Practice questions: fitting a nanobody to a STAS domain-containing protein

The target is a STAS domain-containing protein from an Acidobacteriota bacterium, and the sequence here may be only one domain of it. The binder is a nanobody, a single antibody domain that reaches its target through three loops, CDR1, CDR2 and CDR3. The chemical problem is a mixed surface: small and greasy side chains on a helix, exposed backbone where that helix begins, and acidic groups nearby. Both the structures and the verdicts below are computed, coming from a model that scores predicted interfaces, and nothing has been measured.

Target sequence: MGQQPPVLVKNFPDCRNQGACRAFLREMEAFLFQSYRPQIIFDLSHVDHMNAAGIDLLLKCIVQIANRDGYLKLASPSAQAALVLELTQLTGVVEIFDAVEGAMESFGVYHLAESHRPEPLPQNP

Starting binder: QVQLVESGGGLVQAGGSLRLSCAASGFTFSNYYMYWYRQAPGKEREWVAAIATGSGKAEYADSVKGRFTISRDNAKNTVYLQMNSLKPEDTAVYYCYVVRGREYWGQGTQVTVSA

In silico complex, binder last:
């Protein structure tokens, strides 16, 4: 079947749980080792409190995904997380969507309209 | 330049209702989360409610859930706070707030709830 590059949705952890945060990083590193130009959405809906460890994890992931020529988008931040992302100026580094559905569409809206034609990622709407 | 202007505060009896408005200018309003905070005398400013971009999801502090409703009208660049079942503990100055690289606060509107 004609396929677009896969878009992976990952549940980003609340890094007040340091174990979950470290496990997420190890999982991402393993995934990226196997990935070809990954397209990834971090679902922030389970992050009740974005703290410094969470920002540090996010920055590490941004760099690692960019090193694989991949693309990262964030979705569904809480109001607290959105505040922190603005204050740390990450809104200028990574695209942020209100919902996972919107982030998914940003990767695939161009491809759906063009019916199975692979293309570079579209500009952010 | 970013400006936030709150209105709608006043004196109301416990159990009553008020609707606050915050008129925003100087930025692309629809692209930003909007926040309400409040500050009671002698206390630190505390978060009350927030609304995501667009017609957006709303979030509330536990102390106001079920009583307060935040909404926005992107055509009017205005965010609202409908406050129902008001309690004396809700007495505070209410502030509209946005972060756009840096923090921006309105001057606030006083809400006083008498017993």
């Amino acid at each position: 079947m004609g396929q677009q590059p896969p878009v992976l949705v990952k549940n980003f952890p609340d890094c007040r749980n340091q174990g979950a945060c470290r496990a997420f990083l190890r999982e991402m590193e393993a995934f990226l080792f196997q990935s070809y130009r990954p397209q990834i959405i971090f679902d922030l809906s389970h992050v009740d409190h974005m703290n410094a460890a969470g920002i540090d994890l996010l920055l590490k992931c941004i760099v690692q995904i960019a090193n694989r020529d991949g693309y990262l988008k964030l979705a569904s931040p809480s109001a607290q997380a959105a505040l922190v992302l603005e204050l740390t100026q990450l809104t200028g580094v990574v695209e942020i969507f209100d919902a996972v559905e919107g982030a998914m569409e940003s990767f695939g809206v161009y491809h759906l309209a063009e019916s199975h034609r692979p293309e570079p990622l579209p500009q952010n709407p | 330049q970013v400006q936030l202007v709150e209105s709608g505060g006043g004196l109301v009896q416990a159990g009553g209702s008020l609707r606050l408005s915050c008129a925003a200018s100087g930025f692309t309003f629809s692209n930003y989360y909007m926040y309400w905070y409040r500050q009671a005398p002698g206390k630190e400013r505390e978060w009350v409610a927030a609304i995501a971009t667009g017609s957006g999801k709303a979030e509330y502090a536990d102390s106001v859930k079920g009583r307060f409703t935040i909404s926005r009208d992107n055509a009017k660049n205005t965010v609202y706070l409908q406050m129902n079942s008001l309690k004396p503990e809700d007495t505070a100055v209410y502030y509209c707030y946005v972060v756009r690289g840096r923090e921006y606060w309105g001057q606030g509107t006083q809400v006083t709830v008498s017993a």

Numbers run sequentially along each chain, so the binder's do not follow an antibody scheme. In the starting model, binder Y33, Y35 and E59 gather around target A79, and the side chains of all three hydrogen-bond to target backbone. Binder Y97 and V99 cover target L83, with V99 reaching E86 and L87 as well. Binder Y32 rests on target E86, and T53 hydrogen-bonds to target D98. Each mutant below is compared with the current lead, which at first is this starting binder.

1. Statement: K57→S/E59→D/Y97→N would impair recognition of the target. True? In CDR2, K57 only grazes target S76, while E59 lies against S78 and A79 and hydrogen-bonds to the backbone of A79. In CDR3, Y97 lies on L83. Prediction: true, recognition is expected to be much impaired, and the current lead stays. The model finds no reliable placement for the mutant, so its new contacts can't be read. One likely cost is a small polar side chain where an aromatic ring covered greasy L83, but the three changes are not separated.

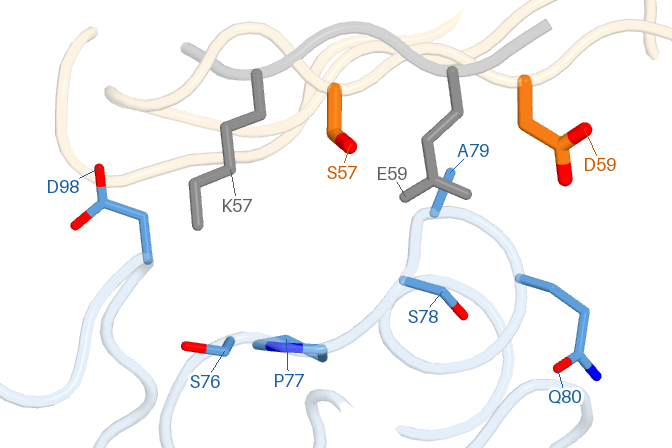
The K57→S and E59→D changes near target S76, S78, A79 and D98, with old side chains gray, new ones orange and the target's residues blue. The close-ups each come from a single predicted structure, whose polar contacts are dashed; the text follows the consensus of the predictions, so the two can differ.

2. How does S30→G/Y33→F/V99→F alter the way the binder recognises the target? S30, in CDR1, has no lasting contact. Y33 hydrogen-bonds to the backbone of target P77 and covers A79 and A82, and V99 sits against L83, E86 and L87. Prediction: recognition worsens greatly, and the current lead is kept. The mutant's pose is too uncertain to show what the new side chains touch. Perhaps the much bulkier ring at 99 fits poorly, though the result belongs to all three changes together.

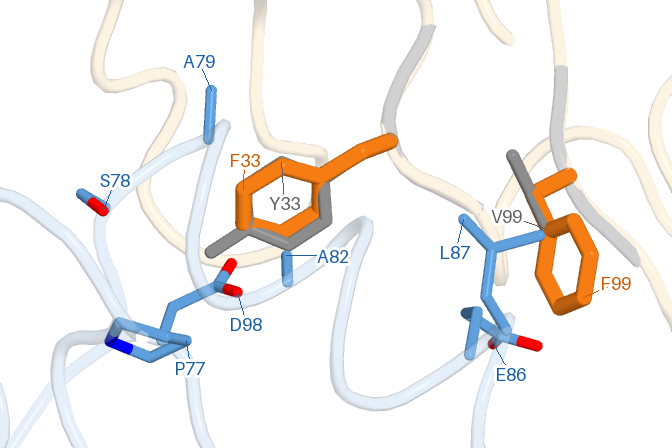
Y33→F and V99→F, laid onto the earlier design's pose, near target P77, A79, A82, L83, E86 and L87.

3. Does Y33→W/A52→N/S55→N weaken or strengthen binding to the target? Y33 makes the contacts just described. A52, in CDR2, only brushes target D98, and S55 has no steady partner. Prediction: it strengthens binding by a wide margin, and this mutant becomes the current lead. W33 now covers S78 as well as A79 and A82, without the old hydrogen bond to P77. N52 and N55 touch D98 only lightly. The binder also shifts its pose, and E103 in CDR3 comes to rest on L87. The larger aromatic surface of W33 probably helps, but the three changes arrive together.

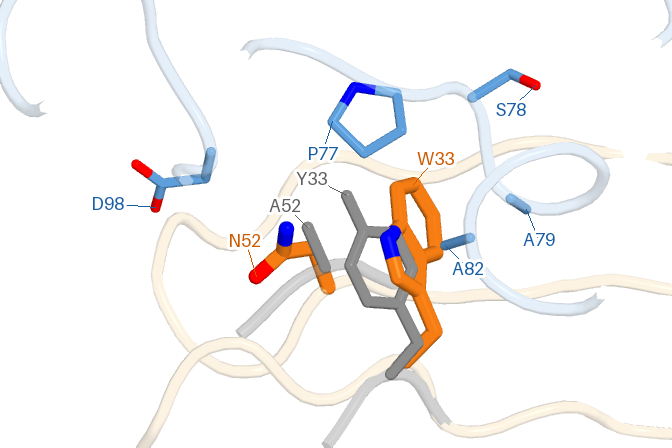
Y33→W and A52→N near target P77, S78, A79, A82 and D98.

4. Statement: G54→L would impair recognition of the target. True? G54, in CDR2, has only a slight contact with target D98. Prediction: true, recognition would be impaired, so the current lead remains. L54 still makes no more than a slight contact with D98. A plausible reason is polarity: leucine sets a greasy side chain beside an acid and offers it nothing in return.

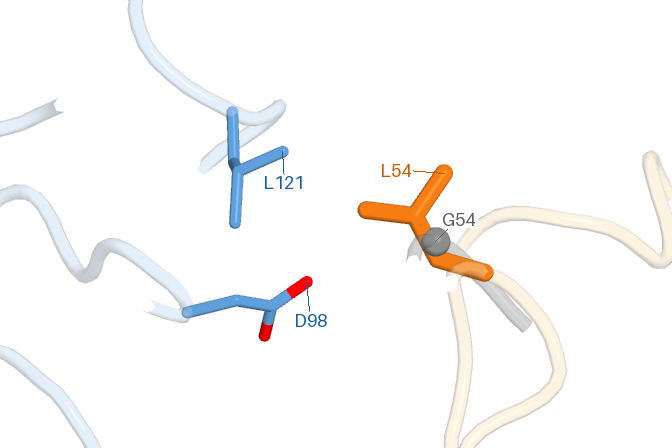
G54→L near target D98 and L121.

5. How does N31→R/E59→I alter the way the binder recognises the target? N31, in CDR1, grazes target D98. E59 lies on S78 and A79 and its side chain hydrogen-bonds to the backbone of A79. Prediction: recognition becomes far worse, and the current lead is retained. No trustworthy pose emerges, so whether R31 ever meets D98 is unknown. Isoleucine's side chain cannot hydrogen-bond as E59's does, which may account for part of the loss, but the effect of R31 is not isolated.

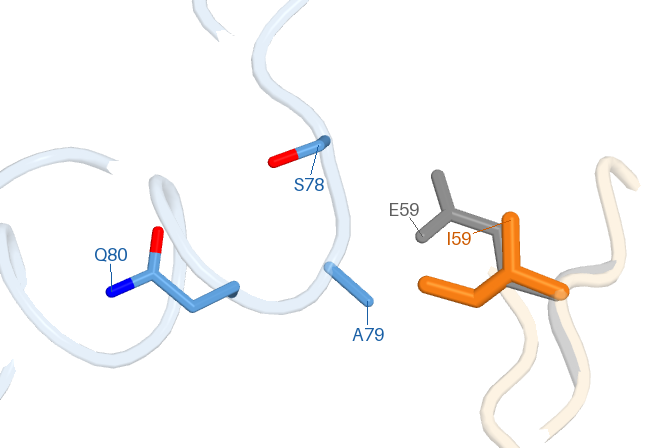
E59→I, laid onto the earlier design's pose, near target S78, A79 and Q80.

6. Does W33→Y/N55→S weaken or strengthen binding to the target? Two positions return to their starting residues while N52 stays. W33 covers target S78, A79 and A82, and N55 lightly touches D98. Prediction: it weakens binding, so the mutant is set aside. Y33 regains its hydrogen bond to the backbone of P77 and still covers A79 and A82, but no longer S78. S55 has no steady contact. Elsewhere Y32 returns to E86, and D98 gains hydrogen bonds from T53 and from the backbone of G54, while E103 leaves L87. The added polar contacts seem not to repay the smaller aromatic surface at 33, though the pair is tested together.

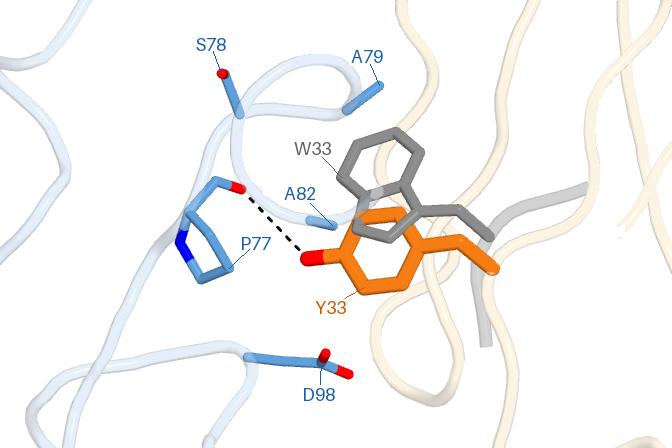
W33→Y near target P77, S78, A79, A82 and D98.

7. Statement: W33→L would impair recognition of the target. True? W33 spreads over target S78, A79 and A82. Prediction: true, recognition would be badly impaired, and the current lead holds. The model offers no dependable arrangement for L33. As this is a single change, the loss can be assigned to position 33. Leucine is greasy, but it is smaller than tryptophan and has no aromatic ring, so greasiness alone is probably not enough here.

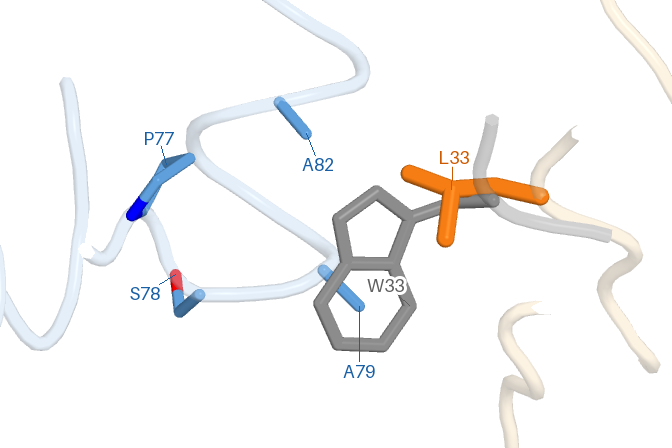
W33→L near target P77, S78, A79 and A82.

8. How does N52→R/G54→R alter the way the binder recognises the target? Both CDR2 residues touch target D98 only faintly. Prediction: recognition improves, and the mutant becomes the current lead. R52 now lies against D98 and forms a salt bridge with it, and R54 forms another. The likely reason is charge, since two positive side chains face one negative one. How much each arginine contributes is not resolved.

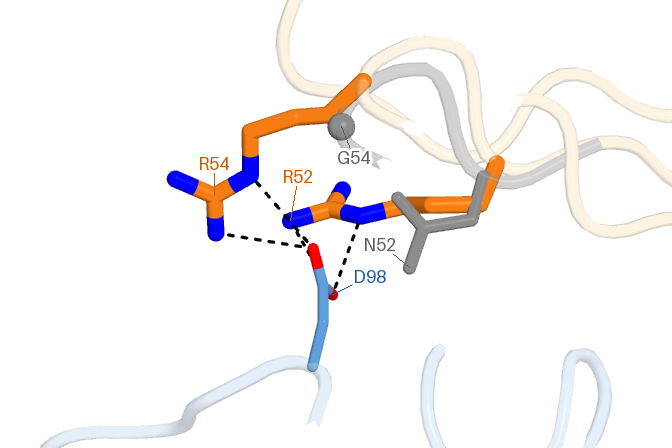
N52→R and G54→R near target D98.

9. Does V99→L weaken or strengthen binding to the target? V99, in CDR3, sits against target L83, E86 and L87. Prediction: it weakens binding severely, so the current lead is unchanged. L99 touches the same three residues, yet Y35 loses its hydrogen bond to the backbone of L83, and E103 loses L87. Leucine is slightly larger than valine, and that extra bulk may disturb the neighbours even though its own contacts survive.

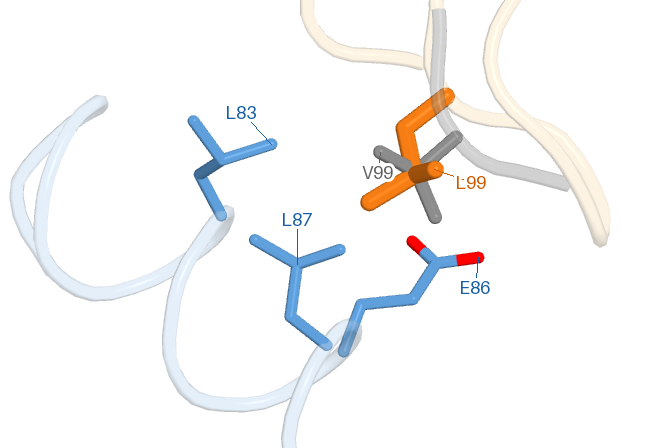
V99→L near target L83, E86 and L87.

10. Statement: R52→A/R54→S would impair recognition of the target. True? Both arginines form salt bridges with target D98, and R52 also lies against it. Prediction: true, recognition would be impaired, and the current lead is not replaced. A52 has no steady contact, S54 hydrogen-bonds to D98, and N55 moves up against D98. The acid therefore still has partners, but neither carries a positive charge, which is the probable shortfall.

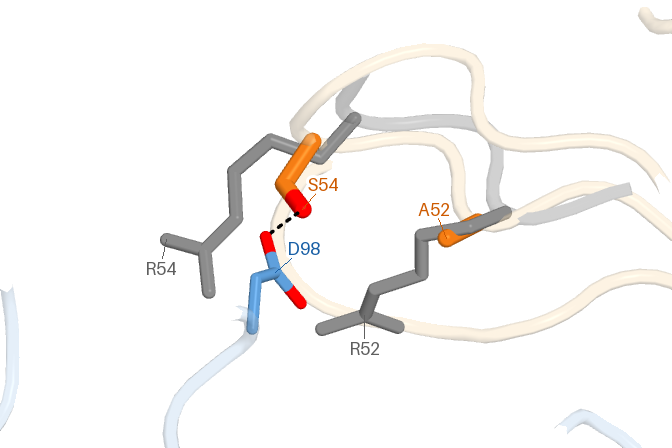
R52→A and R54→S near target D98.

11. How does Y35→K alter the way the binder recognises the target? Y35, in CDR1, lies on target A79 and L83, and its side chain hydrogen-bonds to the backbone of both. Prediction: recognition worsens drastically, leaving the current lead in place. The modelled pose is too unsure to give K35 any contacts. The likely problem is a charged, flexible chain taking the place of an aromatic ring beside greasy residues.

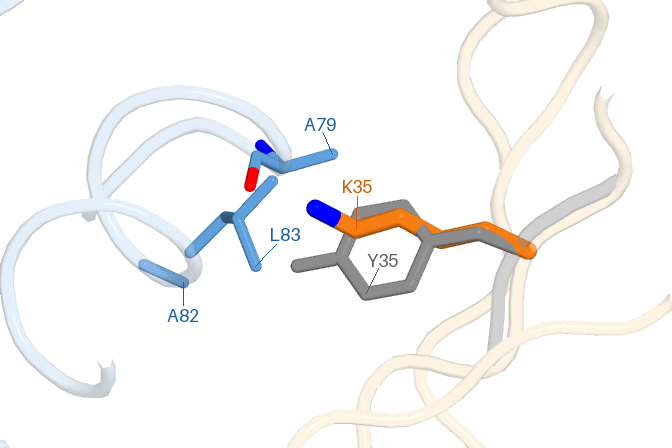
Y35→K, laid onto the earlier design's pose, near target A79, A82 and L83.

12. Does R52→S/V99→F weaken or strengthen binding to the target? R52 holds target D98 through a salt bridge, and V99 sits on L83, E86 and L87. Prediction: it weakens binding by a large margin, and the current lead carries on. Neither new residue can be placed with confidence. S52 gives up a positive charge and F99 adds much bulk. Either could hurt, and this mutant cannot tell them apart.

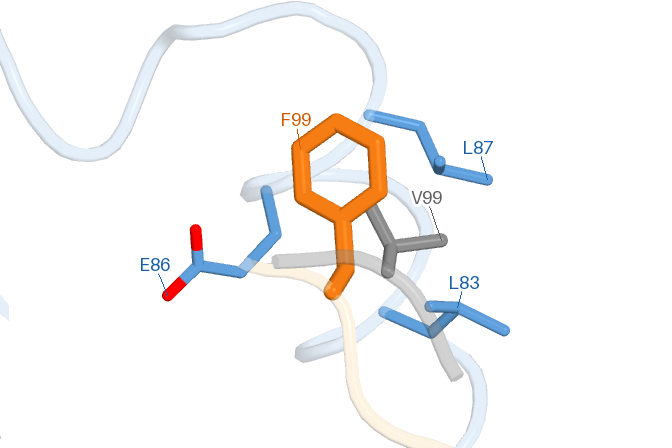
V99→F near target L83, E86 and L87.

13. Statement: W33→L/R52→G would impair recognition of the target. True? W33 covers target S78, A79 and A82, and R52 is paired with D98. Prediction: true, recognition would be severely impaired, so the current lead survives. Once more the interface is not modelled reliably. The loss of the large aromatic ring is a likely contributor, because W33→L was also predicted to do great harm on its own. What G52 adds to the damage is unclear.

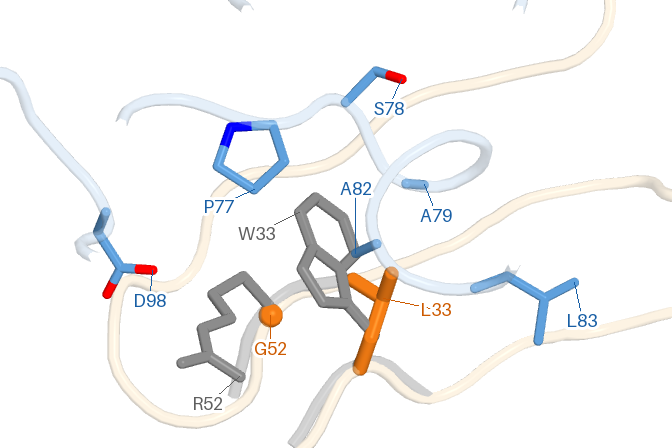
W33→L and R52→G, laid onto the earlier design's pose, near target S78, A79, A82 and D98.

14. How does R52→N/N55→K/E59→Y alter the way the binder recognises the target? R52 pairs with target D98, N55 just reaches D98, and E59 lies on S78 and A79 while hydrogen-bonding to the backbone of A79. Prediction: recognition is much worse, and the current lead is untouched. With no firm pose, it can't be said whether K55 finds D98. Replacing the compact acid at 59 with a large ring may be part of the trouble, but three changes share the result.

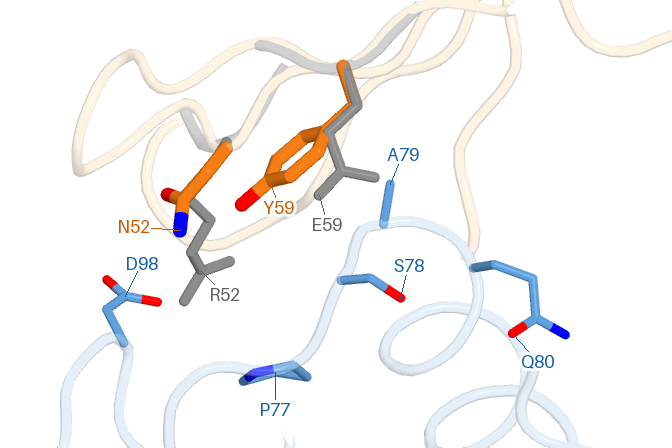
R52→N and E59→Y, laid onto the earlier design's pose, near target S78, A79, Q80 and D98.

15. Does Y97→R weaken or strengthen binding to the target? Y97, in CDR3, lies on target L83. Prediction: it weakens binding greatly, and the current lead is not displaced. R97 still lies on L83, but E103 comes away from L87. A charged side chain is probably a poor substitute for an aromatic one against leucine, even where contact is kept.

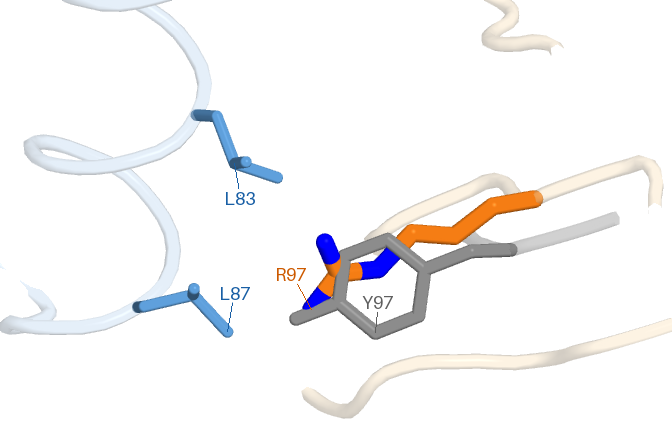
Y97→R near target L83 and L87.

16. Statement: A50→V/Y97→L would impair recognition of the target. True? A50, in CDR2, barely meets target A79, and Y97 lies on L83. Prediction: true, recognition would be heavily impaired, and the current lead persists. The model is not sure where this mutant sits. L97 is greasy but lacks tyrosine's ring, which may matter. V50 adds bulk near A79, and its share of the effect is unknown.

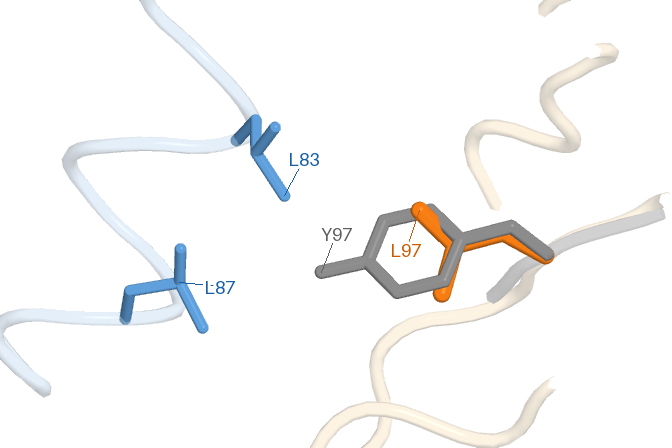
Y97→L, laid onto the earlier design's pose, near target L83 and L87.

17. How does Y32→A alter the way the binder recognises the target? Y32, in CDR1, has no steady contact with the target in the current lead. Prediction: recognition improves, and the mutant becomes the current lead. A32 has no steady contact either, so the contacts do not explain the gain. At most, they suggest that a large side chain isn't needed here.

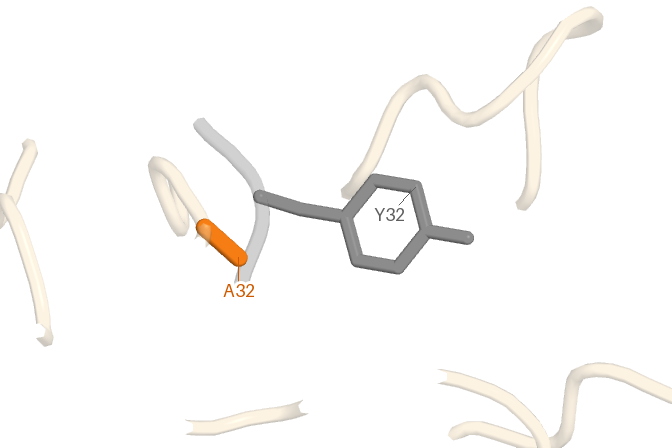
Y32→A, with no target residue close enough to be drawn.

18. Does R52→L/N55→A/E59→I weaken or strengthen binding to the target? R52 pairs with target D98, N55 touches it lightly, and E59 lies on S78 and A79 with its hydrogen bond to the backbone of A79. Prediction: it weakens binding markedly, by a large margin, and the current lead stands. No pose is clear enough to read. All three new side chains are nonpolar, so the mutant probably loses both the charge that suits D98 and the polar hold on A79. The separate costs remain unknown.

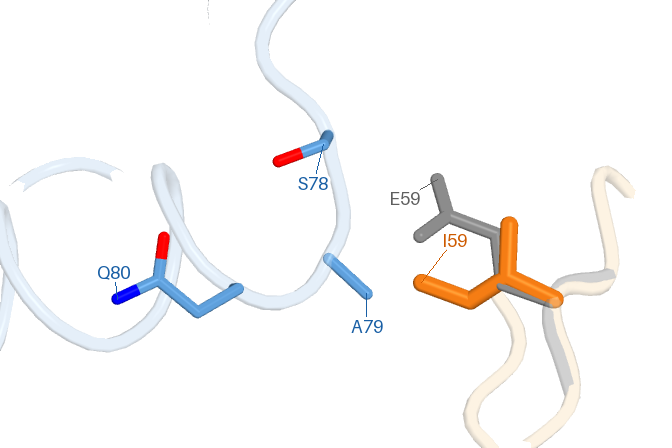
E59→I, laid onto the earlier design's pose, near target S78, A79 and Q80.

The best design overall is therefore the Y32→A mutant. It differs from the starting binder by Y32→A/Y33→W/A52→R/G54→R/S55→N and is predicted to bind far better.

Final binder: QVQLVESGGGLVQAGGSLRLSCAASGFTFSNAWMYWYRQAPGKEREWVAAIRTRNGKAEYADSVKGRFTISRDNAKNTVYLQMNSLKPEDTAVYYCYVVRGREYWGQGTQVTVSA

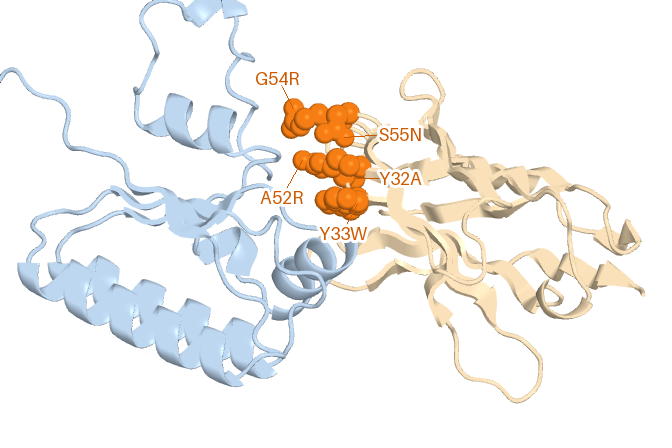
The whole final complex, target pale blue and binder pale orange, with the side chains that differ from the start as orange spheres.

What does this target want from a binder? The predictions favor a broad aromatic side chain at 33, lying over target S78, A79 and A82. Tryptophan does best there, tyrosine appears weaker in a paired test, and leucine fails on its own. They favor keeping Y35, which joins greasy contact to hydrogen bonds with the backbone of A79 and L83; lysine there is strongly disfavored.

In CDR3, they favor tyrosine at 97 against target L83. Arginine fails there alone, and asparagine and leucine fail in company. Valine suits 99: leucine is much worse even with the same contacts, and phenylalanine appears only in failing combinations. E103 resting on L87 accompanies the better poses, but it was never changed directly.

In CDR2, they favor positive charge at 52 and 54 to meet target D98, though the two arginines were never separated. A greasy leucine at 54 is disfavored. Glutamate at 59 looks worth keeping for its hold on A79, but aspartate, isoleucine and tyrosine were each tried only alongside other changes, so that lesson is tentative. So is the value of asparagine at 55. At 32, alanine is preferred to tyrosine for reasons the contacts don't reveal.

Overall, the advice is to keep aromatic cover over the helix, keep CDR3 compact at 99, and place positive charge at D98. Avoid putting charge against the leucines, and don't assume that a kept contact means kept binding.